# Nanobody design against a Photinus pyralis DUF4806 domain-containing protein

Target sequence: MERQLTENPDLKKFMVSYCSSFGGHKVDEVTKIILKKLLSNKLAGNYSWLGAKKKMSFSGLQIAEVILSAVKRNKSLVGATEKDVIDSIKNWLRHAAARYSNQCKKNQNQEIQ

Starting nanobody (the binder), numbered sequentially like the target: QVQLVESGGGLVQAGGSLRLSCAASGRTYGASVMGWFRQAPGKEREIVGAINWYDGDTYYADSVRGRVTISRDYAQNTVYLQMNSLKPEDTAVYYCAATAGFNVEGFGDESNIDYWGQGTQVTVSS

Co-folded model of the target and the binder:
Amino acid sequence: MERQLTENPDLKKFMVSYCSSFGGHKVDEVTKIILKKLLSNKLAGNYSWLGAKKKMSFSGLQIAEVILSAVKRNKSLVGATEKDVIDSIKNWLRHAAARYSNQCKKNQNQEIQ
Amino acid sequence: QVQLVESGGGLVQAGGSLRLSCAASGRTYGASVMGWFRQAPGKEREIVGAINWYDGDTYYADSVRGRVTISRDYAQNTVYLQMNSLKPEDTAVYYCAATAGFNVEGFGDESNIDYWGQGTQVTVSS
């Protein structure tokens, strides 16, 4: 993912446009939709925004730039700030391990639906 | 923008094997994750499995785990679904699907799917 975004500017541009098209009423809602499309809970658990506590840094990734650019371009989110998006990403990354644990339990117990 | 063309469906006896193919063409940036859904008569469409085109990460539904394998062919922009130990319950229309997102685990939510194939019938006789 990161290598492909780095090596292919057209892919990066496409991904910004794709991620900017999602509907929603709040920055946190839209940011989470984008994050769910781009990262699994297992992978997200390896990151924090700045790489604290032996985690990898998310803020330096091309994908972080894609998310920030996409929300900025989203016409439904008038007044959204970069800080609002970063705060949503931080929170989403912080809870990734718990979401992964719950996902594993749900998958083991999943009925046909 | 992305066109998905399925092939390989047909009639097979229980216990047999079948390989489905899905060729992607057009603006392949929209096919970061590709995979398969199926719809049995009278049932809702369900995920079978998915593969991330770039890193090969895979996901399989519990109902088919251990009996199916998803693989990719870079030269032909094609994803395969190898199905083994087929049962009459596997009878369904199988749909190729794709999304520009990178998360294979999210593929099972149809709201995340950007492109669908036409479907191919698989019939498993007893």

All structures and binding outcomes here were computed, not measured.

## Mutant 1: p.Asp114Ser

Binder Asp114, in CDR3, packed against target Tyr18 and hydrogen-bonded to it. With serine installed, predicted binding fell far below that of the baseline (the best design so far), and the edit was dropped. No reliable pose emerged. Serine may have been too short to keep the bond.

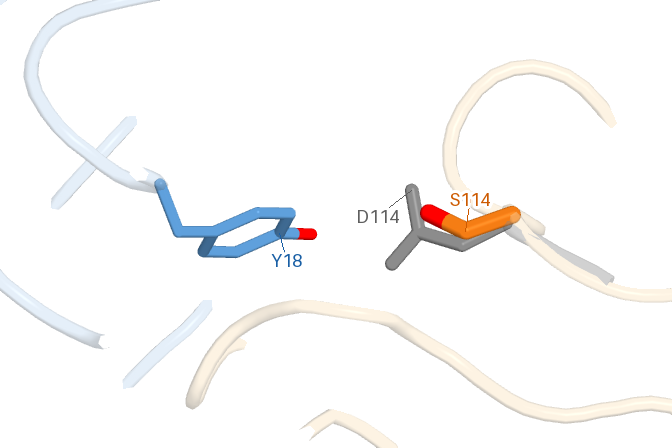
The p.Asp114Ser edit overlaid on the baseline pose near target Tyr18, with the old side chain gray, the new one orange and target residues blue. Dashes in these pictures mark polar contacts in a single prediction; the text counts only contacts that most of the models share.

## Mutant 2: p.Ala100Met and p.Phe102Leu

In CDR3, Ala100 lay against target Phe14 and Tyr18. Phe102 touched target Met1, Met15 and Leu38 and made a backbone hydrogen bond with target Lys37. The model said these edits greatly weakened the interface, so both were discarded. The pose was uncertain. Both positions stayed hydrophobic, suggesting that shape mattered at one or both.

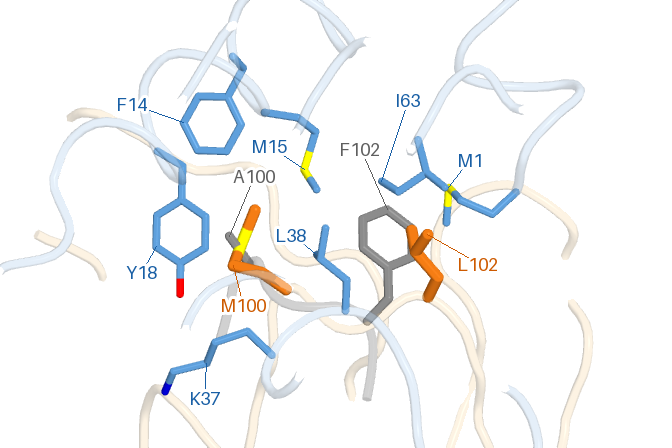
The p.Ala100Met and p.Phe102Leu edits with target Met1, Phe14, Met15, Tyr18 and Leu38.

## Mutant 3: p.Tyr54Lys and p.Asp114Val

Binder Tyr54, in CDR2, rested on target Gln4 and Leu11, while Asp114 bonded to target Tyr18. Against the baseline, predicted binding was far inferior, and neither edit was kept. The binder could not be placed reliably. Either the lost aromatic ring or the lost hydrogen bond could have been responsible.

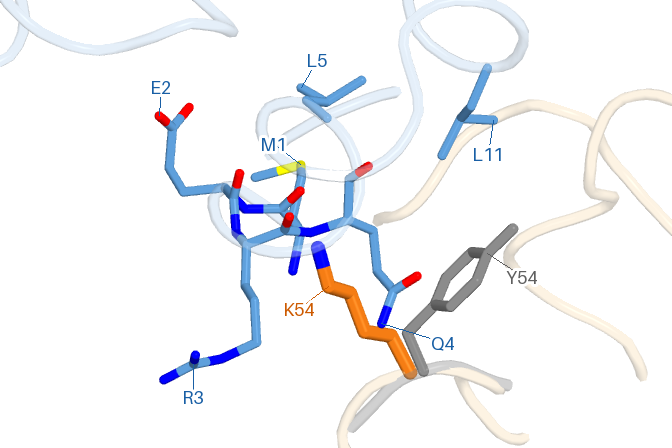
The p.Tyr54Lys edit overlaid on the baseline pose near target Gln4 and Leu11.

## Mutant 4: p.Phe102Tyr

The ring of binder Phe102 sat among target Met1, Met15 and Leu38. Tyrosine was a strongly affinity-reducing change in the prediction and was rejected. No dependable pose resulted, but a hydroxyl plausibly suited these nonpolar neighbors poorly.

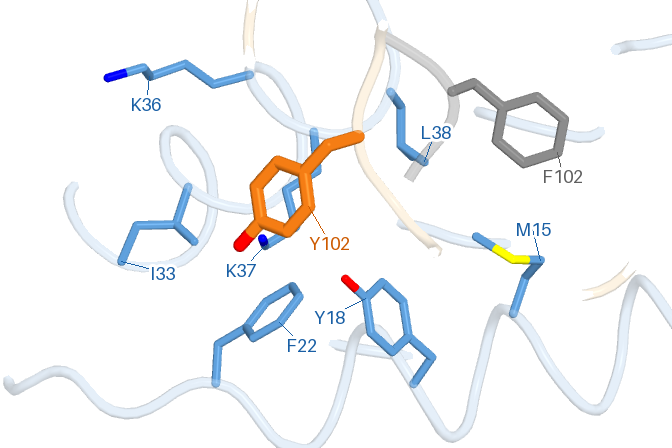
The p.Phe102Tyr edit overlaid on the baseline pose near target Met15, Tyr18, Lys37 and Leu38.

## Mutant 5: p.Tyr29Trp and p.Glu105Arg

Tyr29, in CDR1, hydrogen-bonded to target Asn8 and packed on it and on Asp10, Leu11 and Phe14. Glu105, in CDR3, touched target Ser40 and bonded to target Gln103. The mutant was a much weaker predicted binder, so the baseline stood. With its pose unresolved, the larger ring and the charge reversal both remained possible causes.

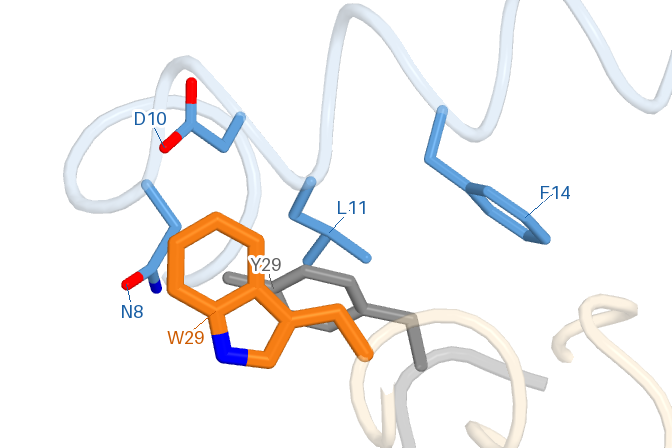
The p.Tyr29Trp edit with target Asn8, Asp10, Leu11 and Phe14.

## Mutant 6: p.Tyr29Lys and p.Tyr54Phe

Both binder tyrosines touched target Leu11, and Tyr29 also bonded to target Asn8. The edits were expected to render the binder far less potent and were set aside. No convincing pose was found. Losing the ring at 29 was the larger chemical change, but was not tested separately.

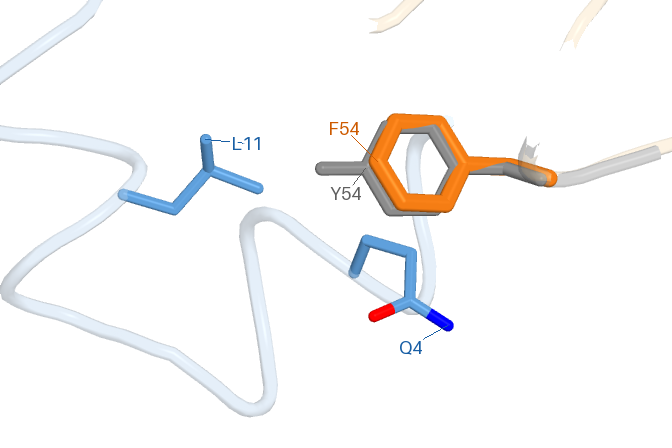
The p.Tyr54Phe edit overlaid on the baseline pose near target Gln4 and Leu11.

## Mutant 7: p.Gly101Asp and p.Asn103Glu

In CDR3, Gly101 only grazed target Tyr18 and Lys37. Asn103 hydrogen-bonded to the target backbone at Lys36, Lys37 and Leu39, and packed on Leu39 and Ser40. With both edits installed, the binder proved far inferior in the model, and they were dropped. The pose was unreliable. Glutamate, longer and lacking an amide donor, may have disrupted the backbone bonds.

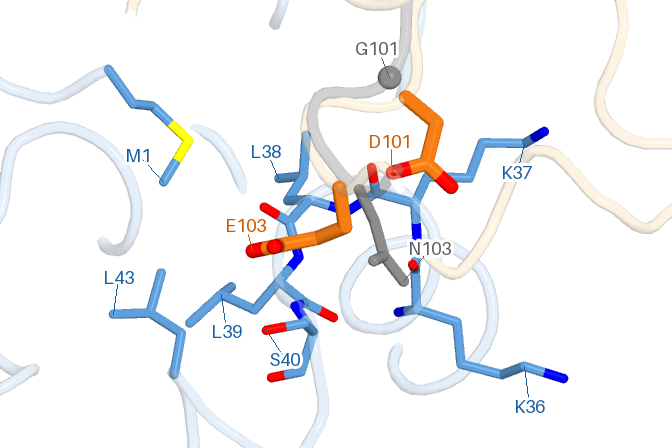
The p.Gly101Asp and p.Asn103Glu edits overlaid on the baseline pose near target Lys36 through Ser40.

## Mutant 8: p.Asn103Thr and p.Asp114Trp

Binder Asn103 held the target backbone around Lys37, and Asp114 held target Tyr18. The model said the pair sharply weakened the interface, leaving the baseline unchanged. No trustworthy pose formed. Threonine's shorter reach or tryptophan's bulk could have disturbed these polar contacts.

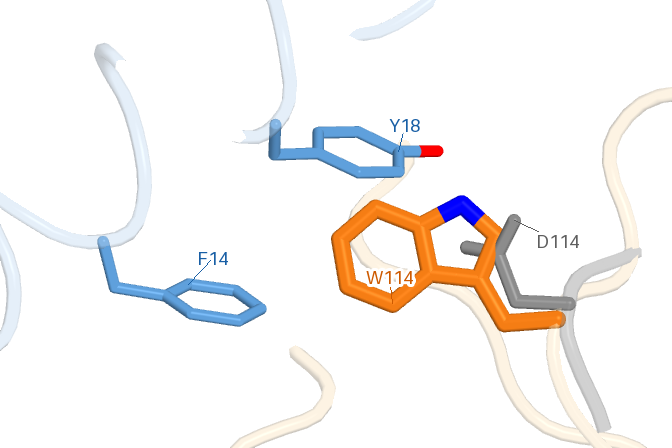
The p.Asp114Trp edit overlaid on the baseline pose near target Phe14 and Tyr18.

## Mutant 9: p.Ala100Met and p.Phe102Arg

Binder Ala100 and Phe102 covered a largely hydrophobic target patch that included Phe14, Met15 and Leu38. Set against the baseline, modelled binding was far inferior, and both edits were rejected. The pose stayed uncertain. A charge on this patch was probably costly, though methionine may also have crowded it.

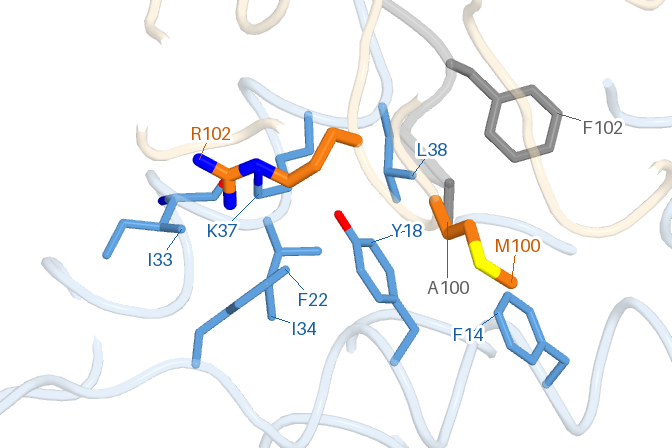
The p.Ala100Met and p.Phe102Arg edits overlaid on the baseline pose near target Phe14, Tyr18 and Leu38.

## Mutant 10: p.Glu105Val

Binder Glu105 leaned on target Ser40 and hydrogen-bonded to target Gln103. Valine was predicted to reduce affinity greatly and was not kept. The model settled on no clear pose. Valine's side chain cannot hydrogen-bond, so the link to Gln103 probably mattered.

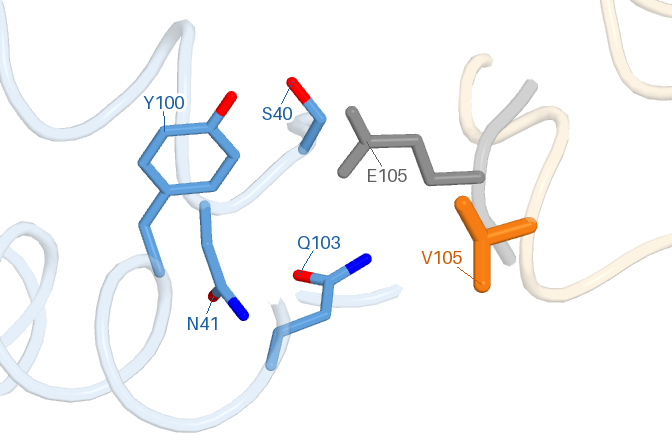
The p.Glu105Val edit with target Ser40, Asn41, Tyr100 and Gln103.

## Mutant 11: p.Ala100Pro

Binder Ala100 touched target Phe14 and Tyr18. The proline mutant was a much stronger predicted binder and became the baseline. Pro100 kept those contacts and reached target Met15, which binder Phe102 released. Binder Thr99 gained a hydrogen bond to target Lys37. Proline probably filled the space compactly while stiffening CDR3.

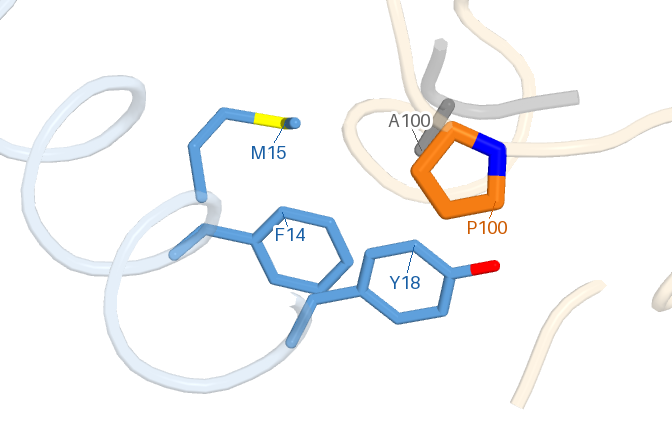
The p.Ala100Pro edit with target Phe14, Met15 and Tyr18.

## Mutant 12: p.Gly30Ile and p.Gly106Leu

Gly30, in CDR1, merely brushed target Phe14, and Gly106, in CDR3, had no consistent target contact. The edits were expected to make the binder more potent, and both were carried forward. Ile30 packed on Phe14, and Leu106 on target Lys37. Binder Tyr29 let go of Phe14, Tyr54 left target Leu11, and Thr99 lost its Lys37 bond. The added nonpolar packing apparently outweighed these losses, though neither edit was isolated.

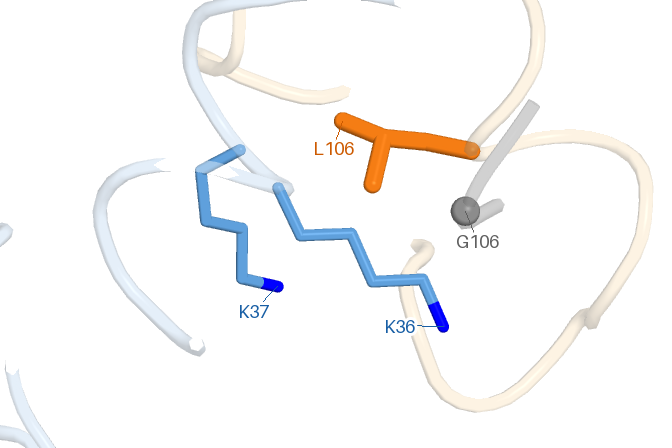
The p.Gly106Leu edit with target Lys36 and Lys37.

## Mutant 13: p.Pro100Val

Binder Pro100 nestled against target Phe14 and Tyr18. With valine installed, the binder was predicted to be far inferior, so proline stayed. Val100 touched both residues and target Met15, and binder Arg27 reached Phe14. However, binder Asn103 lost its backbone bond with target Lys37, and Asp114 stopped packing on Tyr18. This suggested that proline's value lay in shaping the loop.

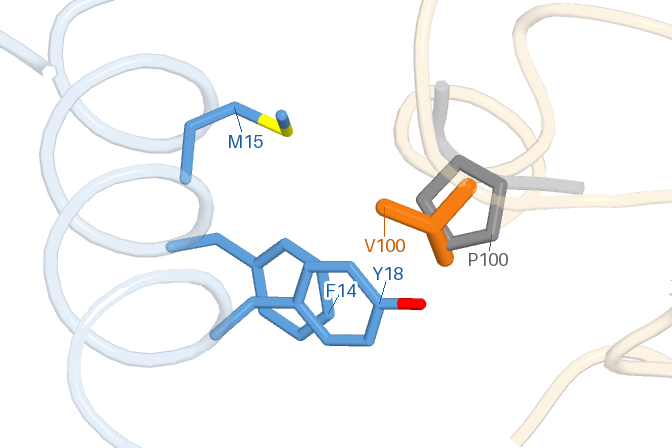
The p.Pro100Val edit with target Phe14, Met15 and Tyr18.

## Mutant 14: p.Phe102Tyr

Binder Phe102 now contacted target Met1, Leu5, Met15 and Leu38. The model said tyrosine severely weakened the interface, and it was rejected again. Tyr102 kept Met1, Leu38 and the backbone bond with target Lys37, but lost Leu5 and Met15. The hydroxyl probably prevented the ring from seating fully.

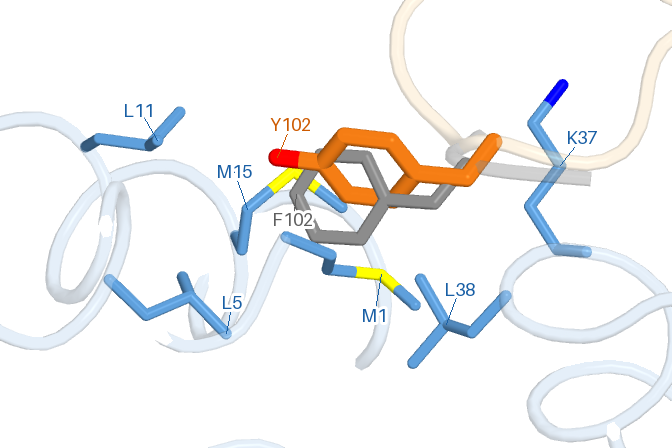
The p.Phe102Tyr edit with target Met1, Leu5, Met15, Lys37 and Leu38.

## Mutant 15: p.Tyr59Asp and p.Phe102Val

Tyr59, in CDR2, made no lasting target contact, while Phe102 occupied the hydrophobic patch. Predicted binding was inferior to the baseline's, and both edits were dropped. Asp59 also stayed clear of the target. Val102 gained target Leu39 but lost Leu5 and Met15, and binder Leu106 came off target Lys37. Valine was probably too small, though an indirect effect of Asp59 remained possible.

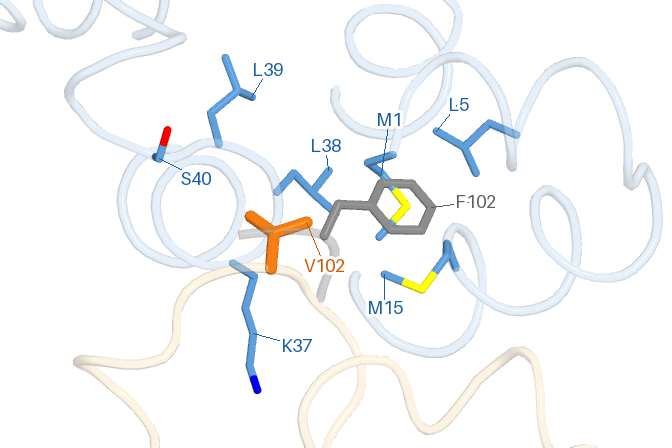
The p.Phe102Val edit with target Met1, Leu5, Met15, Leu38 and Leu39.

## Mutant 16: p.Val33Thr

Val33, in CDR1, had no regular contact with the target. Threonine was an affinity-enhancing change in the prediction and joined the baseline. Thr33 made no steady contact either, but binder Thr99 gained a hydrogen bond to target Tyr18. The benefit was presumably indirect, and the contacts did not show how it arose.

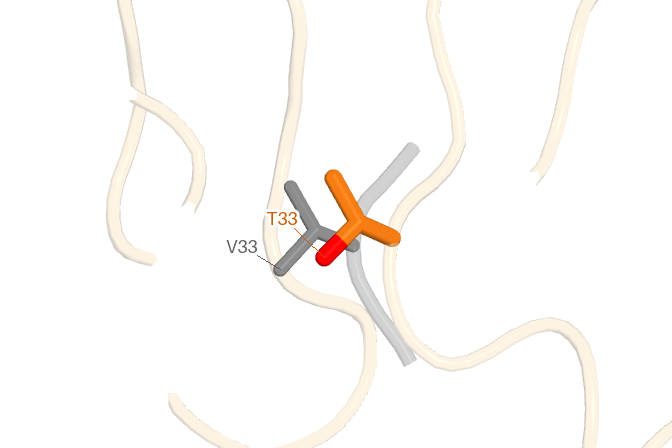
The p.Val33Thr edit, with no target residue near enough to draw.

## Mutant 17: p.Ile30Ser and p.Leu106Gly

Binder Ile30 rested on target Phe14, and Leu106 on target Lys36 and Lys37. The mutant was a far weaker predicted binder and was discarded. Ser30 still touched Phe14, as binder Tyr29 now did, but Gly106 lost the lysines. Binder Thr99 lost its bond to target Tyr18, and Phe102 slipped off target Leu5. Within the binder, the like charges of Asp62 and Glu111 came close. Reduced nonpolar packing was a likely cause.

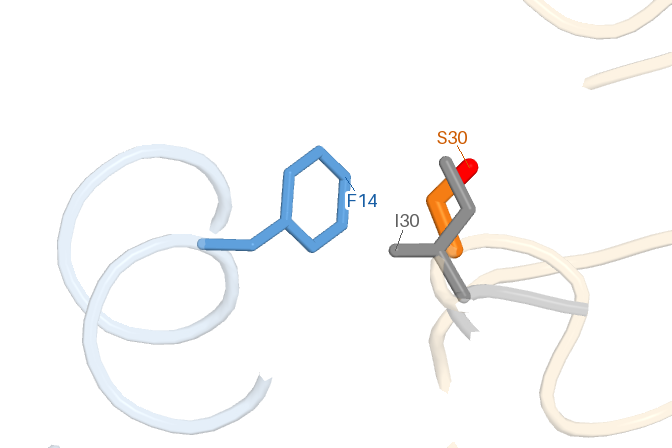
The p.Ile30Ser edit with target Phe14.

## Mutant 18: p.Gly101Asp and p.Asp114Leu

Binder Gly101 lay at the fringe of target Tyr18 and Lys37, and Asp114 hydrogen-bonded to Tyr18. The pair was expected to raise potency and entered the baseline. Asp101 bonded to Tyr18, packed on Lys37 and formed a salt bridge with it. Leu114 only skimmed Tyr18, and binder Thr99 lost its bond there. The acid had in effect moved to where it could serve both target residues, which probably made Asp114 dispensable.

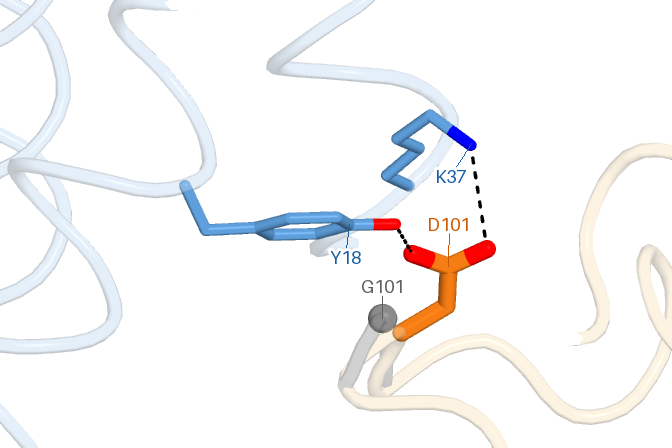
The p.Gly101Asp edit with target Tyr18 and Lys37.

## Mutant 19: p.Asp57Glu and p.Asp101Gly

Asp57, in CDR2, had no stable target contact, whereas Asp101 linked target Tyr18 and Lys37. With these edits installed, predicted binding was inferior, and the baseline was retained. Glu57 just grazed target Ser40, and binder Asn103 gained packing on Lys37. Gly101 gave up the salt bridge and the Tyr18 bond, the likeliest reason for the decline.

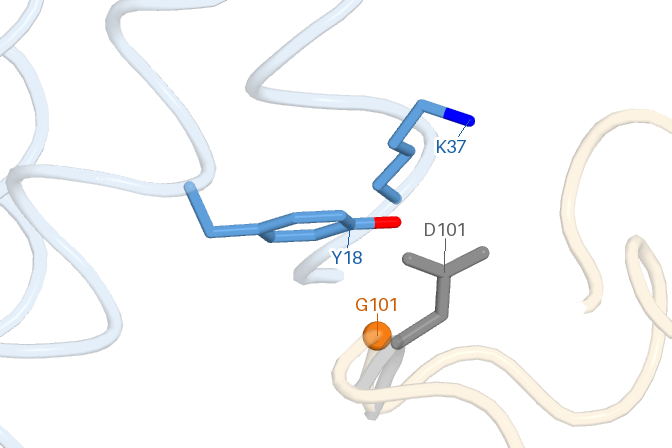
The p.Asp101Gly edit with target Tyr18 and Lys37.

## Final design and target preferences

Mutant 18 was the best design overall, carrying p.Gly30Ile, p.Val33Thr, p.Ala100Pro, p.Gly101Asp, p.Gly106Leu and p.Asp114Leu. It had a confidently modelled interface and was predicted to bind far better than the starting nanobody.

Final sequence: QVQLVESGGGLVQAGGSLRLSCAASGRTYIASTMGWFRQAPGKEREIVGAINWYDGDTYYADSVRGRVTISRDYAQNTVYLQMNSLKPEDTAVYYCAATPDFNVELFGDESNILYWGQGTQVTVSS

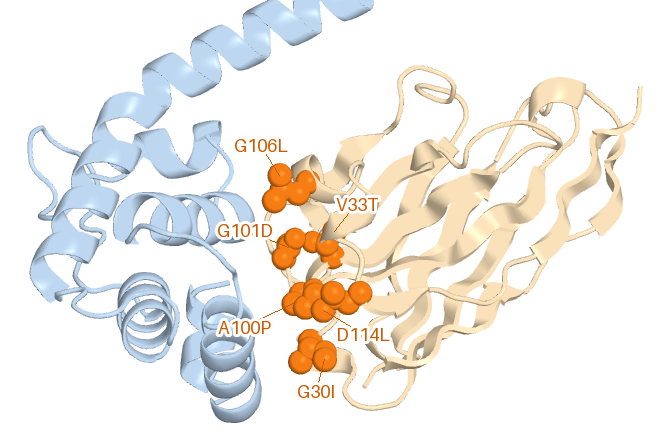
The final complex, with the target pale blue, the binder pale orange and side chains that differ from the start as orange spheres.

The predictions favored an interface carried mainly by CDR3. Its hydrophobic center was binder Pro100 against target Phe14 and Tyr18, with binder Phe102 among target Met1, Leu5, Met15 and Leu38. Around it, they favored an acid at binder 101 for target Tyr18 and Lys37, Asn103 for the target backbone from Lys36 to Leu39, and Glu105 for target Gln103. Binder Asn112, never edited, also bonded to Lys37.

At the edges, the favored designs placed Ile30 on target Phe14 and Leu106 along target Lys36 and Lys37. They kept Tyr29 and Tyr54 near target Leu11 and had threonine at 33. Support for the residues at binder 29, 30, 54, 101, 103 and 106 came only from paired edits.

The predictions argued most directly against valine at binder 100 or 105 and tyrosine at 102. They also disfavored smaller or charged residues at 102, though only in pairs, and designs with no acid at either 101 or 114 to engage target Tyr18.